# Editing an antibody Fv against a Serratia marcescens pilin

The target was the type 4 pilus major pilin of Serratia marcescens.

Target sequence: MMEAFISGFENVSVDACPKFVSQAGASFFKIVVGSREVKNTEANQDLDMATLANACISNDDGYGGRPITVYFYDK

Starting Fv, each chain numbered sequentially: VH: EVQLVESGGGLVQPGGSLRLSCAASGFTFRYYFMSWVRQAPGKGLEWVSLIRPLDGRTYYADSVKGRFTISRDNSKNTLYLQMNSLRAEDTAVYYCARESPSKTGPSADVWGQGTLVTVSS VL: DIQMTQSPSSLSASVGDRVTITCQASQDIISYLNWYQQKPGKAPKLLIYDATTLQTGVPSRFSGSGSGTDFTFTISSLQPEDIATYYCQQTRSGPWTFGQGTKVEIK

Backbone model:
């Protein structure tokens, strides 16, 4: 009966996003930037820096919705 | 187990209003992106609206922008769609969907059964 | 908005046939494409996301391929329970538009 919990960090700037995610997200099994998954160890997807960089600079759904929210999943 | 159940559909005259509800169970509702998708009788699927978890940001199709409002009440595990200024072309089955983000963005991995909205004189 | 055009609009095939449906985007959508199945009277069901990744529990006879603007959905050996309408959906840019659907029937 264990649930994952999510921490959301709003207002992450484009410049800070890659470093923030890579440093703060090391212990989380899943990370979503906007609406794009950049890490999921349950799917054997380690954090990929190219995927992260793209997620950080693109609007996560194309609606011009800045600033970025980063979601961290923990068990 | 994981379940979405829509309600609140019905017959309404043009210019009227309806509020749809979507009751969620079997998962931690507050953590998920949620959306509404509609399907006019005999027609294809049309994405309507999405609300993000935690930050509450909302997005709308141009066809409903300014008339529809998506919202959620995490304490009740319920998603809402407030529909105002209804038109005949809004007649459709309205589906509630749970969105799971992937590398390429969200995908609707759980759907409700839908609720019919009919806008007619 | 990005338009998604499916081909064909409908098809009939025999059990065991290979069925192919195409989906063309009006702009480059990289691999940001989902495929859904909708059986008559039922809600849609996610089959494939990320253009090629099968959702958990989806039979291996279903597959997706393509990138950019041209995408293909294949049923390797059509089964009676595969009678449905199939939709592609892009998620590159909002609004996240669907194709018009392809109805698949058994001869």
């Amino acid at each position: 009966m264990m649930e994952a919990f999510i921490s959301g960090f709003e207002n992450v700037s484009v410049d800070a996003c890659p470093k923030f995610v890579s440093q703060a997200g090391a212990s989380f099994f899943k990370i979503v930037v906007g609406s794009r998954e950049v890490k999921n160890t349950e799917a054997n997807q380690d954090l990929d820096m190219a995927t992260l960089a793209n997620a950080c600079i693109s609007n996560d759904d194309g609606y011009g919705g800045r600033p970025i929210t980063v979601y961290f999943y923990d068990k | 187990e994981v379940q979405l159940v829509e309600s609140g559909g019905g017959l309404v005259q043009p210019g009227g209003s309806l509020r749809l509800s979507c009751a969620a169970s079997g998962f931690t509702f507050r953590y998920y992106f949620m959306s509404w998708v509609r399907q006019a009788p005999g027609k294809g699927l049309e994405w309507v609206s999405l609300i993000r978890p935690l930050d509450g940001r909302t997005y709308y199709a141009d066809s409903v922008k300014g008339r529809f409002t998506i919202s959620r009440d995490n304490s009740k595990n319920t998603l809402y769609l407030q529909m105002n200024s209804l038109r005949a072309e809004d007649t459709a089955v309205y589906y509630c969907a749970r969105e799971s983000p992937s590398k390429t963005g969200p995908s609707a991995d759980v759907w409700g059964q839908g609720t019919l909205v009919t806008v007619s004189s | 908005d990005i338009q998604m055009t499916q081909s064909p609009s409908s098809l009939s095939a025999s059990v065991g046939d290979r069925v192919t449906i195409t989906c063309q985007a009006s702009q480059d959508i990289i691999s940001y494409l989902n495929w859904y199945q909708q059986k008559p009277g039922k809600a849609p069901k996610l089959l494939i996301y990320d253009a090629t990744t099968l959702q958990t529990g989806v039979p291996s006879r279903f597959s997706g391929s393509g990138s950019g603007t041209d995408f293909t959905f294949t049923i390797s050996s059509l089964q009676p329970e595969d009678i449905a309408t199939y939709y592609c959906q892009q998620t590159r840019s909002g609004p996240w538009t669907f194709g018009q659907g392809t109805k698949v029937e058994i001869k």

All structures and effects on binding here were computed from predictions of the interface, not measured.

## Trial 1: heavy-chain L to E at position 54 and G to W at 105; light-chain Y to W at 32

Heavy-chain L54, in CDR-H2, rested against target I6 and Y71, while G105 grazed target S35 and R36. Light-chain Y32 lay against target R36.

Computed binding went down sharply, leaving the starting design as the incumbent. The variant could not be placed reliably. A carboxylate beside hydrophobic strand residues may have been costly, as may either bulky tryptophan.

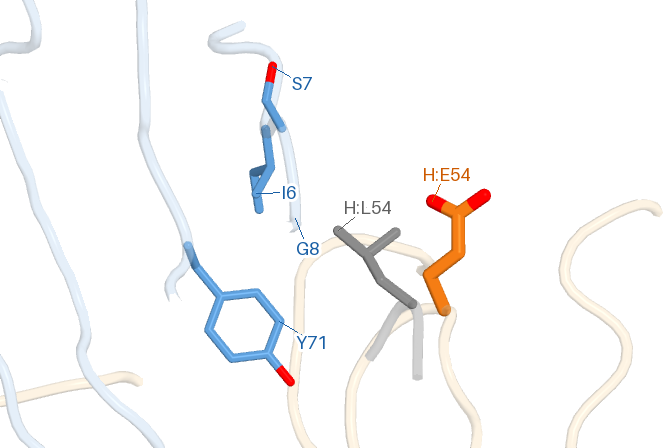
Heavy-chain L to E at position 54, overlaid on the earlier pose near target I6 and Y71, with the old side chain gray, the new orange and target residues blue. Dashes in these pictures mark polar contacts in a single prediction; the discussion ignores those that don't recur across predictions.

## Trial 2: heavy-chain Y to T at position 31 and F to L at 33; light-chain T to K at 91 and S to M at 93

In CDR-H1, heavy-chain Y31 covered target A4, F5 and I6, hydrogen-bonding to the I6 backbone, and F33 met target G34, S35 and Y71. Light-chain T91 made a backbone hydrogen bond to target R36, and S93 brushed target D61 and G62.

Computed binding fell steeply, with no dependable pose. Threonine probably covered less of the target's strand, and lysine may have been repelled by target R36.

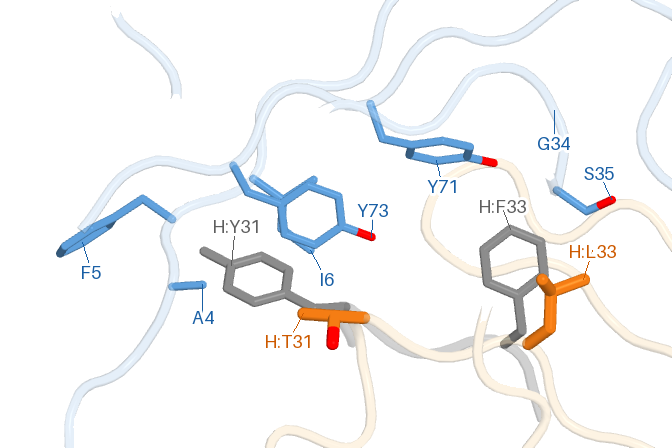
Heavy-chain Y to T at position 31 and F to L at 33, near target F5, I6, S35 and Y71.

## Trial 3: heavy-chain K to R at position 103, T to A at 104 and P to Q at 106

All three sat in CDR-H3. K103 leaned on target Q45, T104 hydrogen-bonded through its backbone to target R36, and P106 skimmed target S35.

Computed binding went up, and this variant became the incumbent. R103 made only glancing contacts, A104 kept the backbone bond, and Q106 added a hydrogen bond to the target S35 backbone. That bond, which proline could not make, plausibly helped, although the edits were not separated.

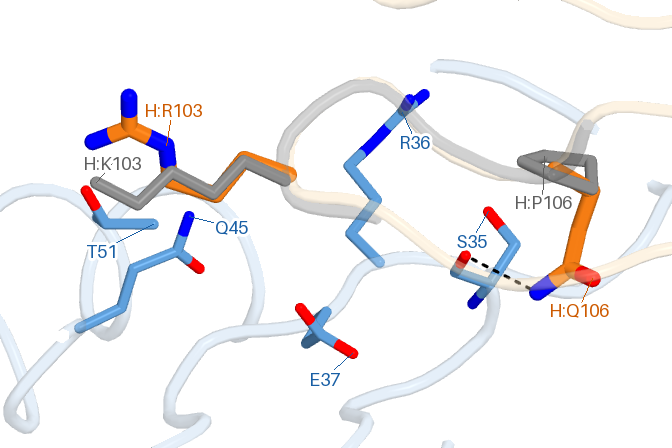
Heavy-chain K to R at position 103 and P to Q at 106, near target S35, R36 and Q45.

## Trial 4: heavy-chain R to H at position 52, R to E at 103 and A to T at 104; light-chain P to S at 95

Heavy-chain R52 lightly touched the target between Y63 and Y71, R103 grazed target E37 and its neighbours, and A104 bonded to target R36. Light-chain P95 sat against target Y63.

A large drop in computed binding followed, and the pose was uncertain. Threonine at 104 had been tolerated at the start, so likelier causes included placing glutamate near the acidic target E37.

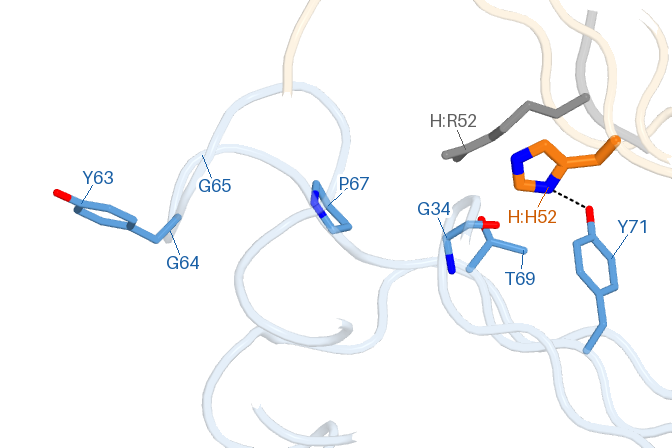
Heavy-chain R to H at position 52, near target Y63, P67 and Y71.

## Trial 5: heavy-chain F to Q at position 33, L to I at 54 and Y to N at 59; light-chain P to S at 95

Heavy-chain F33 contacted target S35 and Y71, L54 met target I6, S7 and Y71, and Y59 lay along target G62 and Y63. Light-chain P95 also touched target Y63.

Computed binding rose, and all four edits joined the incumbent. Heavy-chain Q33 pressed against and hydrogen-bonded to target Y63, N59 bonded to that residue's backbone, and I54 stayed on target Y71. Light-chain S95 had no consistent contact.

Elsewhere, heavy-chain R52 gained contact with target Y63 as W47 lost it. Light-chain R92 formed a salt bridge with target D60, and W96 bonded to the target G62 backbone. Small amides seemed to suit this loop, offering hydrogen bonds where larger rings had only made surface contact.

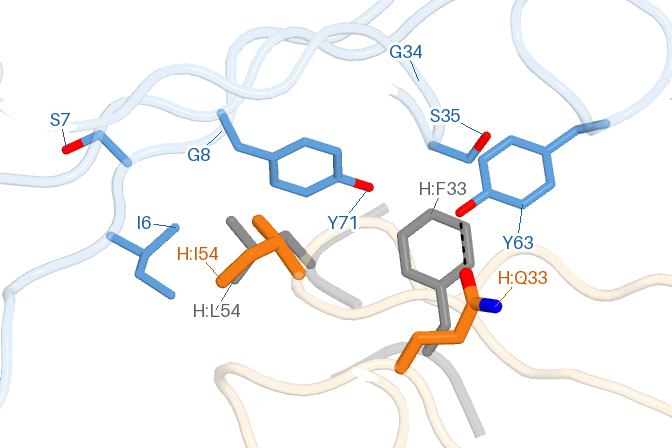
Heavy-chain L to I at position 54 and F to Q at 33, near target I6, Y63 and Y71.

## Trial 6: heavy-chain I to F at position 54 and G to P at 105; light-chain R to L at 92

Heavy-chain I54 rested on target Y71, and G105 skimmed target S35 and R36. Light-chain R92 had a backbone bond to target R36 and the salt bridge with D60.

Computed binding went far down, and no convincing pose emerged. Leucine could not supply the salt bridge, and proline may have distorted CDR-H3.

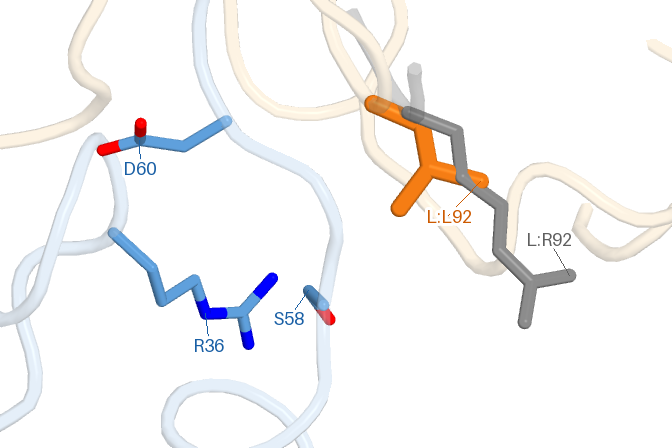
Light-chain R to L at position 92, near target R36 and D60.

## Trial 7: heavy-chain F to G at position 27, P to M at 101 and S to R at 102; light-chain G to S at 94

Heavy-chain F27 brushed target E3, P101 sat on target V32, and S102 paired backbone to backbone with target E37. Light-chain G94 grazed target G62.

The result was a steep fall in computed binding, without a reliable placement. Losing proline's rigidity may have loosened the neighbouring backbone pairing.

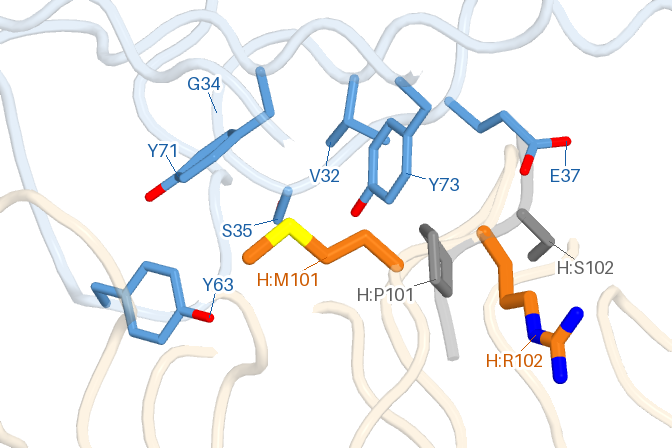
Heavy-chain P to M at position 101 and S to R at 102, near target V32 and E37.

## Trial 8: heavy-chain Q to V at position 33, P to Y at 101 and S to H at 102

Q33 held target Y63 by contact and a hydrogen bond, while P101 and S102 met target V32 and E37, respectively.

Computed binding dropped heavily, and the pose was unresolved. Valine lacked glutamine's hydrogen-bonding group, and two rings may have crowded CDR-H3 against the target's strands.

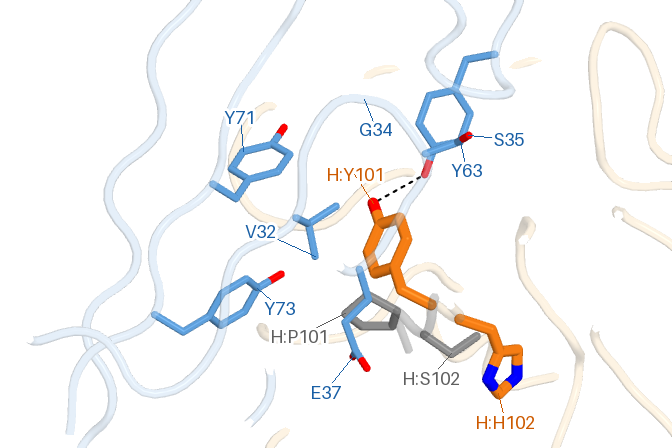
Heavy-chain P to Y at position 101 and S to H at 102, near target V32, S35 and E37.

## Trial 9: heavy-chain R to Q at position 57, N to R at 59 and A to T at 104; light-chain Y to K at 32

Heavy-chain R57 hydrogen-bonded to target N11 and lay against P67, while N59 bonded to the target Y63 backbone. Heavy-chain A104 and light-chain Y32 both engaged target R36.

Computed binding went down by a wide margin. The pose shifted: heavy-chain Q57 lost steady contact, T104 only brushed target R36, and Q33 left target Y63. Heavy-chain R52 and R59 gained salt bridges with target D61, and light-chain K32 gained one with target D60 but sat near the positive R36. The new charge pairs apparently could not offset that repulsion and the lost contacts.

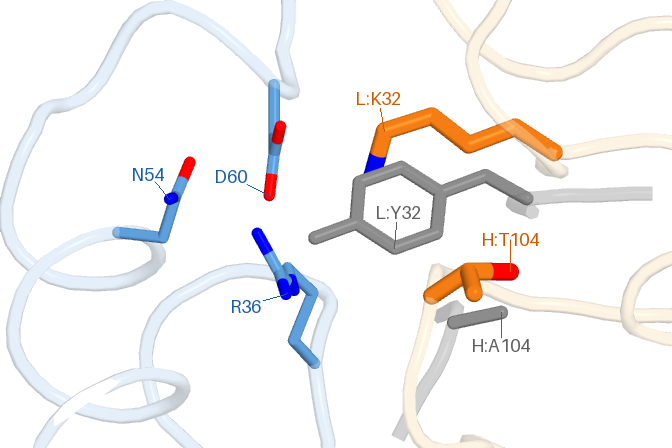
Light-chain Y to K at position 32 and heavy-chain A to T at 104, near target R36 and D60.

## Trial 10: heavy-chain T to H at position 28 and P to Y at 101; light-chain R to H at 92

Heavy-chain T28 hydrogen-bonded to target E3 through backbone and side chain, and P101 touched target V32. Light-chain R92 linked target R36 and D60.

Again computed binding fell sharply, with no trustworthy pose. Histidine, shorter and mostly uncharged, probably replaced arginine poorly beside target D60, though either heavy-chain edit could have contributed.

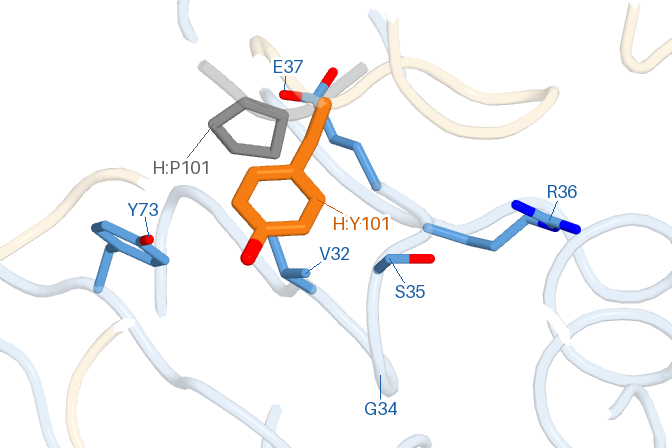
Heavy-chain P to Y at position 101, near target V32, S35 and Y73.

## Trial 11: heavy-chain P to Y at position 101, R to K at 103 and G to Q at 105; light-chain I to Y at 30

Heavy-chain P101 met target V32, R103 leaned on helical target T51, and G105 skimmed target S35 and R36. Light-chain I30 grazed target N54 and D60.

This variant lost a great deal of computed binding and had no settled pose. Lysine at 103 had been acceptable initially, so suspicion fell more on the added bulk, particularly the recurring tyrosine at 101.

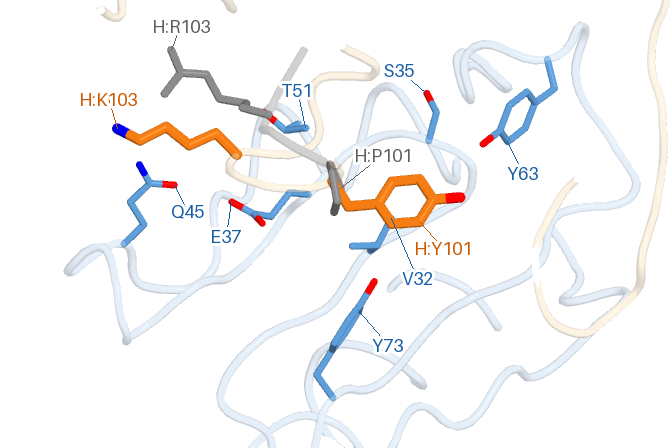
Heavy-chain P to Y at position 101 and R to K at 103, overlaid on the earlier pose near target V32 and T51.

## Trial 12: heavy-chain R to Y at position 57, R to S at 103 and Q to F at 106

R57 engaged target N11 and P67, R103 touched target T51, and Q106 lay against target S35, bonding to its backbone.

Down went computed binding, by a large amount, and the placement was doubtful. Phenylalanine could not reproduce glutamine's bond, and removing two arginines may have weakened attraction to this acidic target.

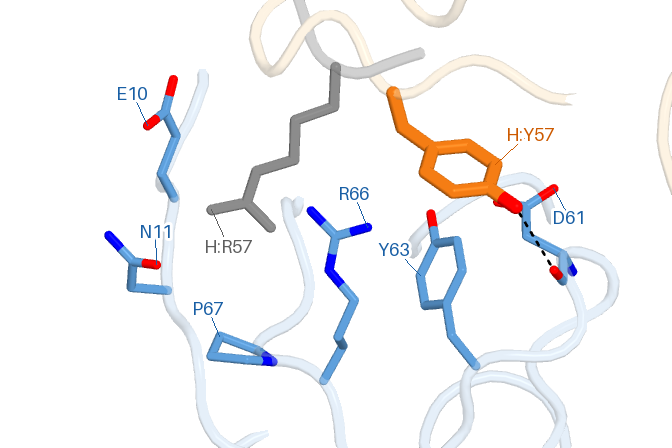
Heavy-chain R to Y at position 57, near target N11 and P67.

## Trial 13: heavy-chain F to Y at position 27 and D to S at 55; light-chain Y to F at 32 and T to I at 91

Heavy-chain F27 brushed target E3, while D55 touched target E10 and hydrogen-bonded to T69. Light-chain Y32 lay against target R36, to which T91 made a backbone bond.

Computed binding declined steeply. In a shifted pose, heavy-chain S55 bonded to target E10 and Y71, and Y27 had no stable contact. Light-chain F32 stayed on target R36, but I91 only grazed it. Heavy-chain T28 and Q33 lost bonds to target E3 and Y63, and R57 approached the like-charged target R66. These scattered losses probably outweighed the new bonds.

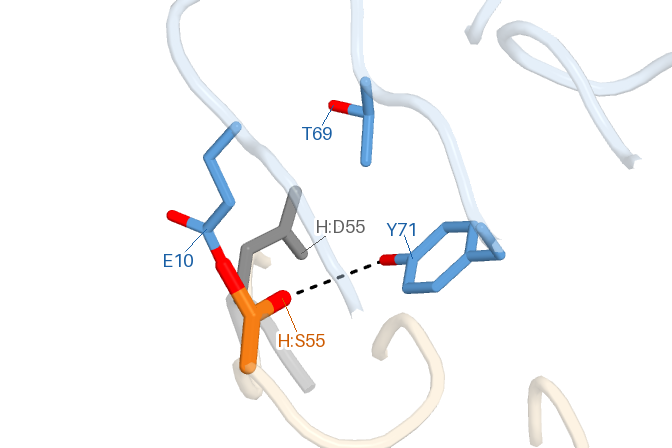
Heavy-chain D to S at position 55, near target E10, T69 and Y71.

## Trial 14: heavy-chain R to Y at position 52 and R to L at 103; light-chain R to E at 92

Heavy-chain R52 rested on target Y63 and R103 on target T51. Light-chain R92 held target R36 and D60.

The loss in computed binding was large, and no credible pose remained. Three positive charges had gone, and glutamate would likely have repelled target D60.

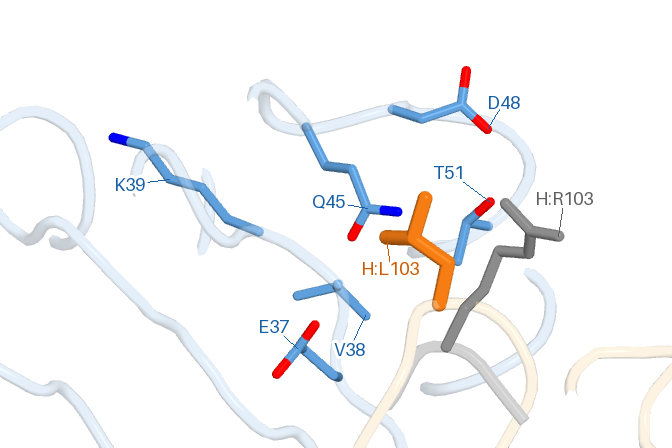
Heavy-chain R to L at position 103, near target E37, D48 and T51.

## Trial 15: heavy-chain S to V at position 102, A to Y at 104 and Q to N at 106; light-chain R to V at 92

Heavy-chain S102, A104 and Q106 hydrogen-bonded to target E37, R36 and S35, respectively. Light-chain R92 bonded to target R36 and paired with D60.

Computed binding sank far below the incumbent's, with an uncertain pose. Tyrosine may have crowded this row of bonds, asparagine may have fallen short of target S35, and valine offered no charge for target D60.

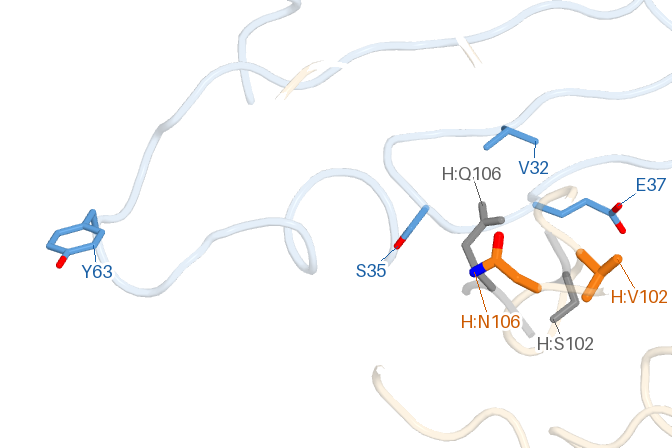
Heavy-chain S to V at position 102 and Q to N at 106, near target S35 and E37.

## Trial 16: heavy-chain G to D at position 56, S to V at 100 and S to N at 102

Neither G56, in CDR-H2, nor S100, in CDR-H3, touched the target consistently. S102 paired with the target E37 backbone.

Computed binding went up, making this variant the incumbent. D56 and V100 still had no steady contact, and N102 kept the same backbone bond. These contacts did not explain the gain, although the loops may have been better shaped for binding.

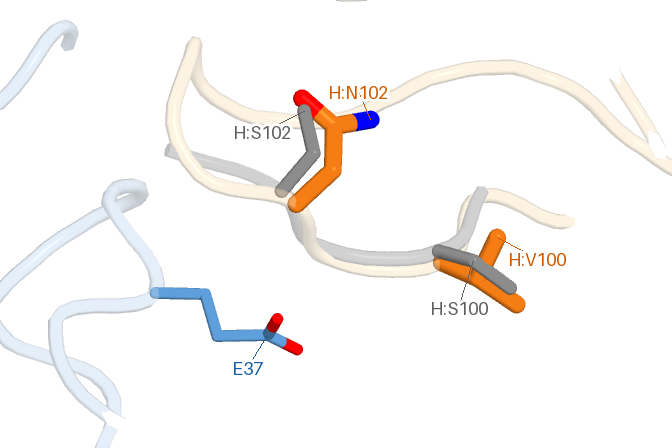
Heavy-chain S to N at position 102 and S to V at 100, with target E37.

## Trial 17: heavy-chain N to S at position 102 and R to T at 103; light-chain T to F at 91 and W to Y at 96

Heavy-chain N102 paired with target E37, and R103 now formed a salt bridge with target D48. Light-chain T91 bonded to target R36, while W96 contacted target S35, G62 and Y63 and bonded to the G62 backbone.

Computed binding went down markedly. Heavy-chain S102 kept the backbone pairing, but T103 lost the salt bridge. Light-chain F91 merely brushed target D60, and Y96 had no steady contact. Losing three anchors together probably explained the fall.

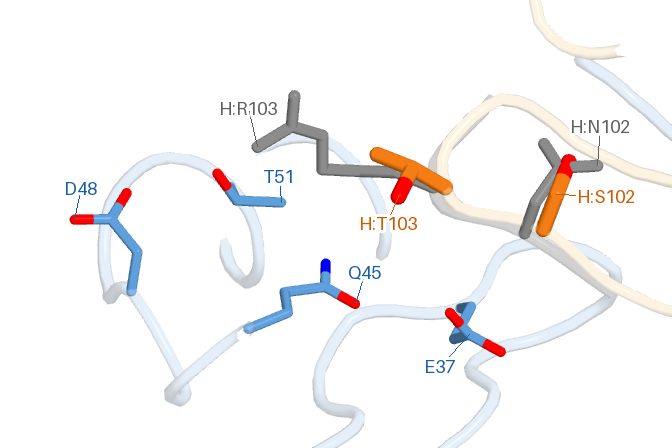
Heavy-chain R to T at position 103 and N to S at 102, near target E37 and D48.

## The final design

The best design came from trial 16 and also carried the edits of trials 3 and 5. Its computed binding was far above the starting design's, and its interface was predicted with confidence.

Final Fv: VH: EVQLVESGGGLVQPGGSLRLSCAASGFTFRYYQMSWVRQAPGKGLEWVSLIRPIDDRTNYADSVKGRFTISRDNSKNTLYLQMNSLRAEDTAVYYCAREVPNRAGQSADVWGQGTLVTVSS VL: DIQMTQSPSSLSASVGDRVTITCQASQDIISYLNWYQQKPGKAPKLLIYDATTLQTGVPSRFSGSGSGTDFTFTISSLQPEDIATYYCQQTRSGSWTFGQGTKVEIK

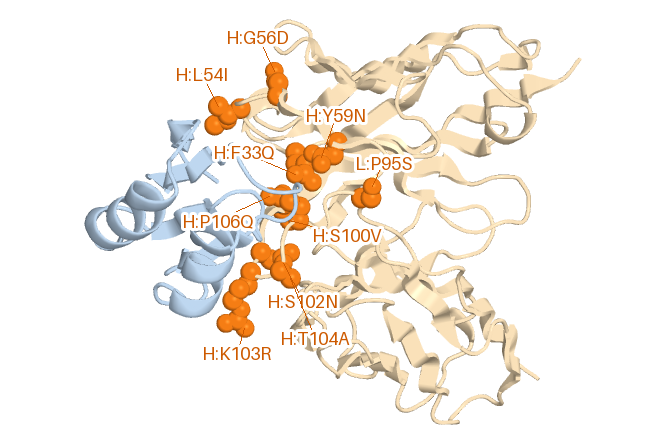
The final complex, with the target pale blue, the binder pale orange and side chains differing from the start as orange spheres.

## What the predictions favored

Along target S35 to E37, the predictions favored backbone hydrogen bonds from heavy-chain 102 and 104 and light-chain 91 and 92. These came with compact side chains at heavy-chain 102 and 104, proline at 101, glutamine at 106 and light-chain Y32 against target R36.

Around target G62 and Y63, they favored the amides of heavy-chain Q33 and N59, supported by R52 and light-chain W96. Heavy-chain Y31 and an aliphatic residue at 54 covered target F5, I6 and Y71, while polar T28, D55 and R57 bonded to target E3, T69 and N11. Arginines at heavy-chain 103 and light-chain 92 suited target D48 and D60.

The changes to avoid were removing those arginines, adding bulk at heavy-chain 101, 104 or 105, and placing positive charge beside target R36. Because every trial combined edits, these preferences remained inferences.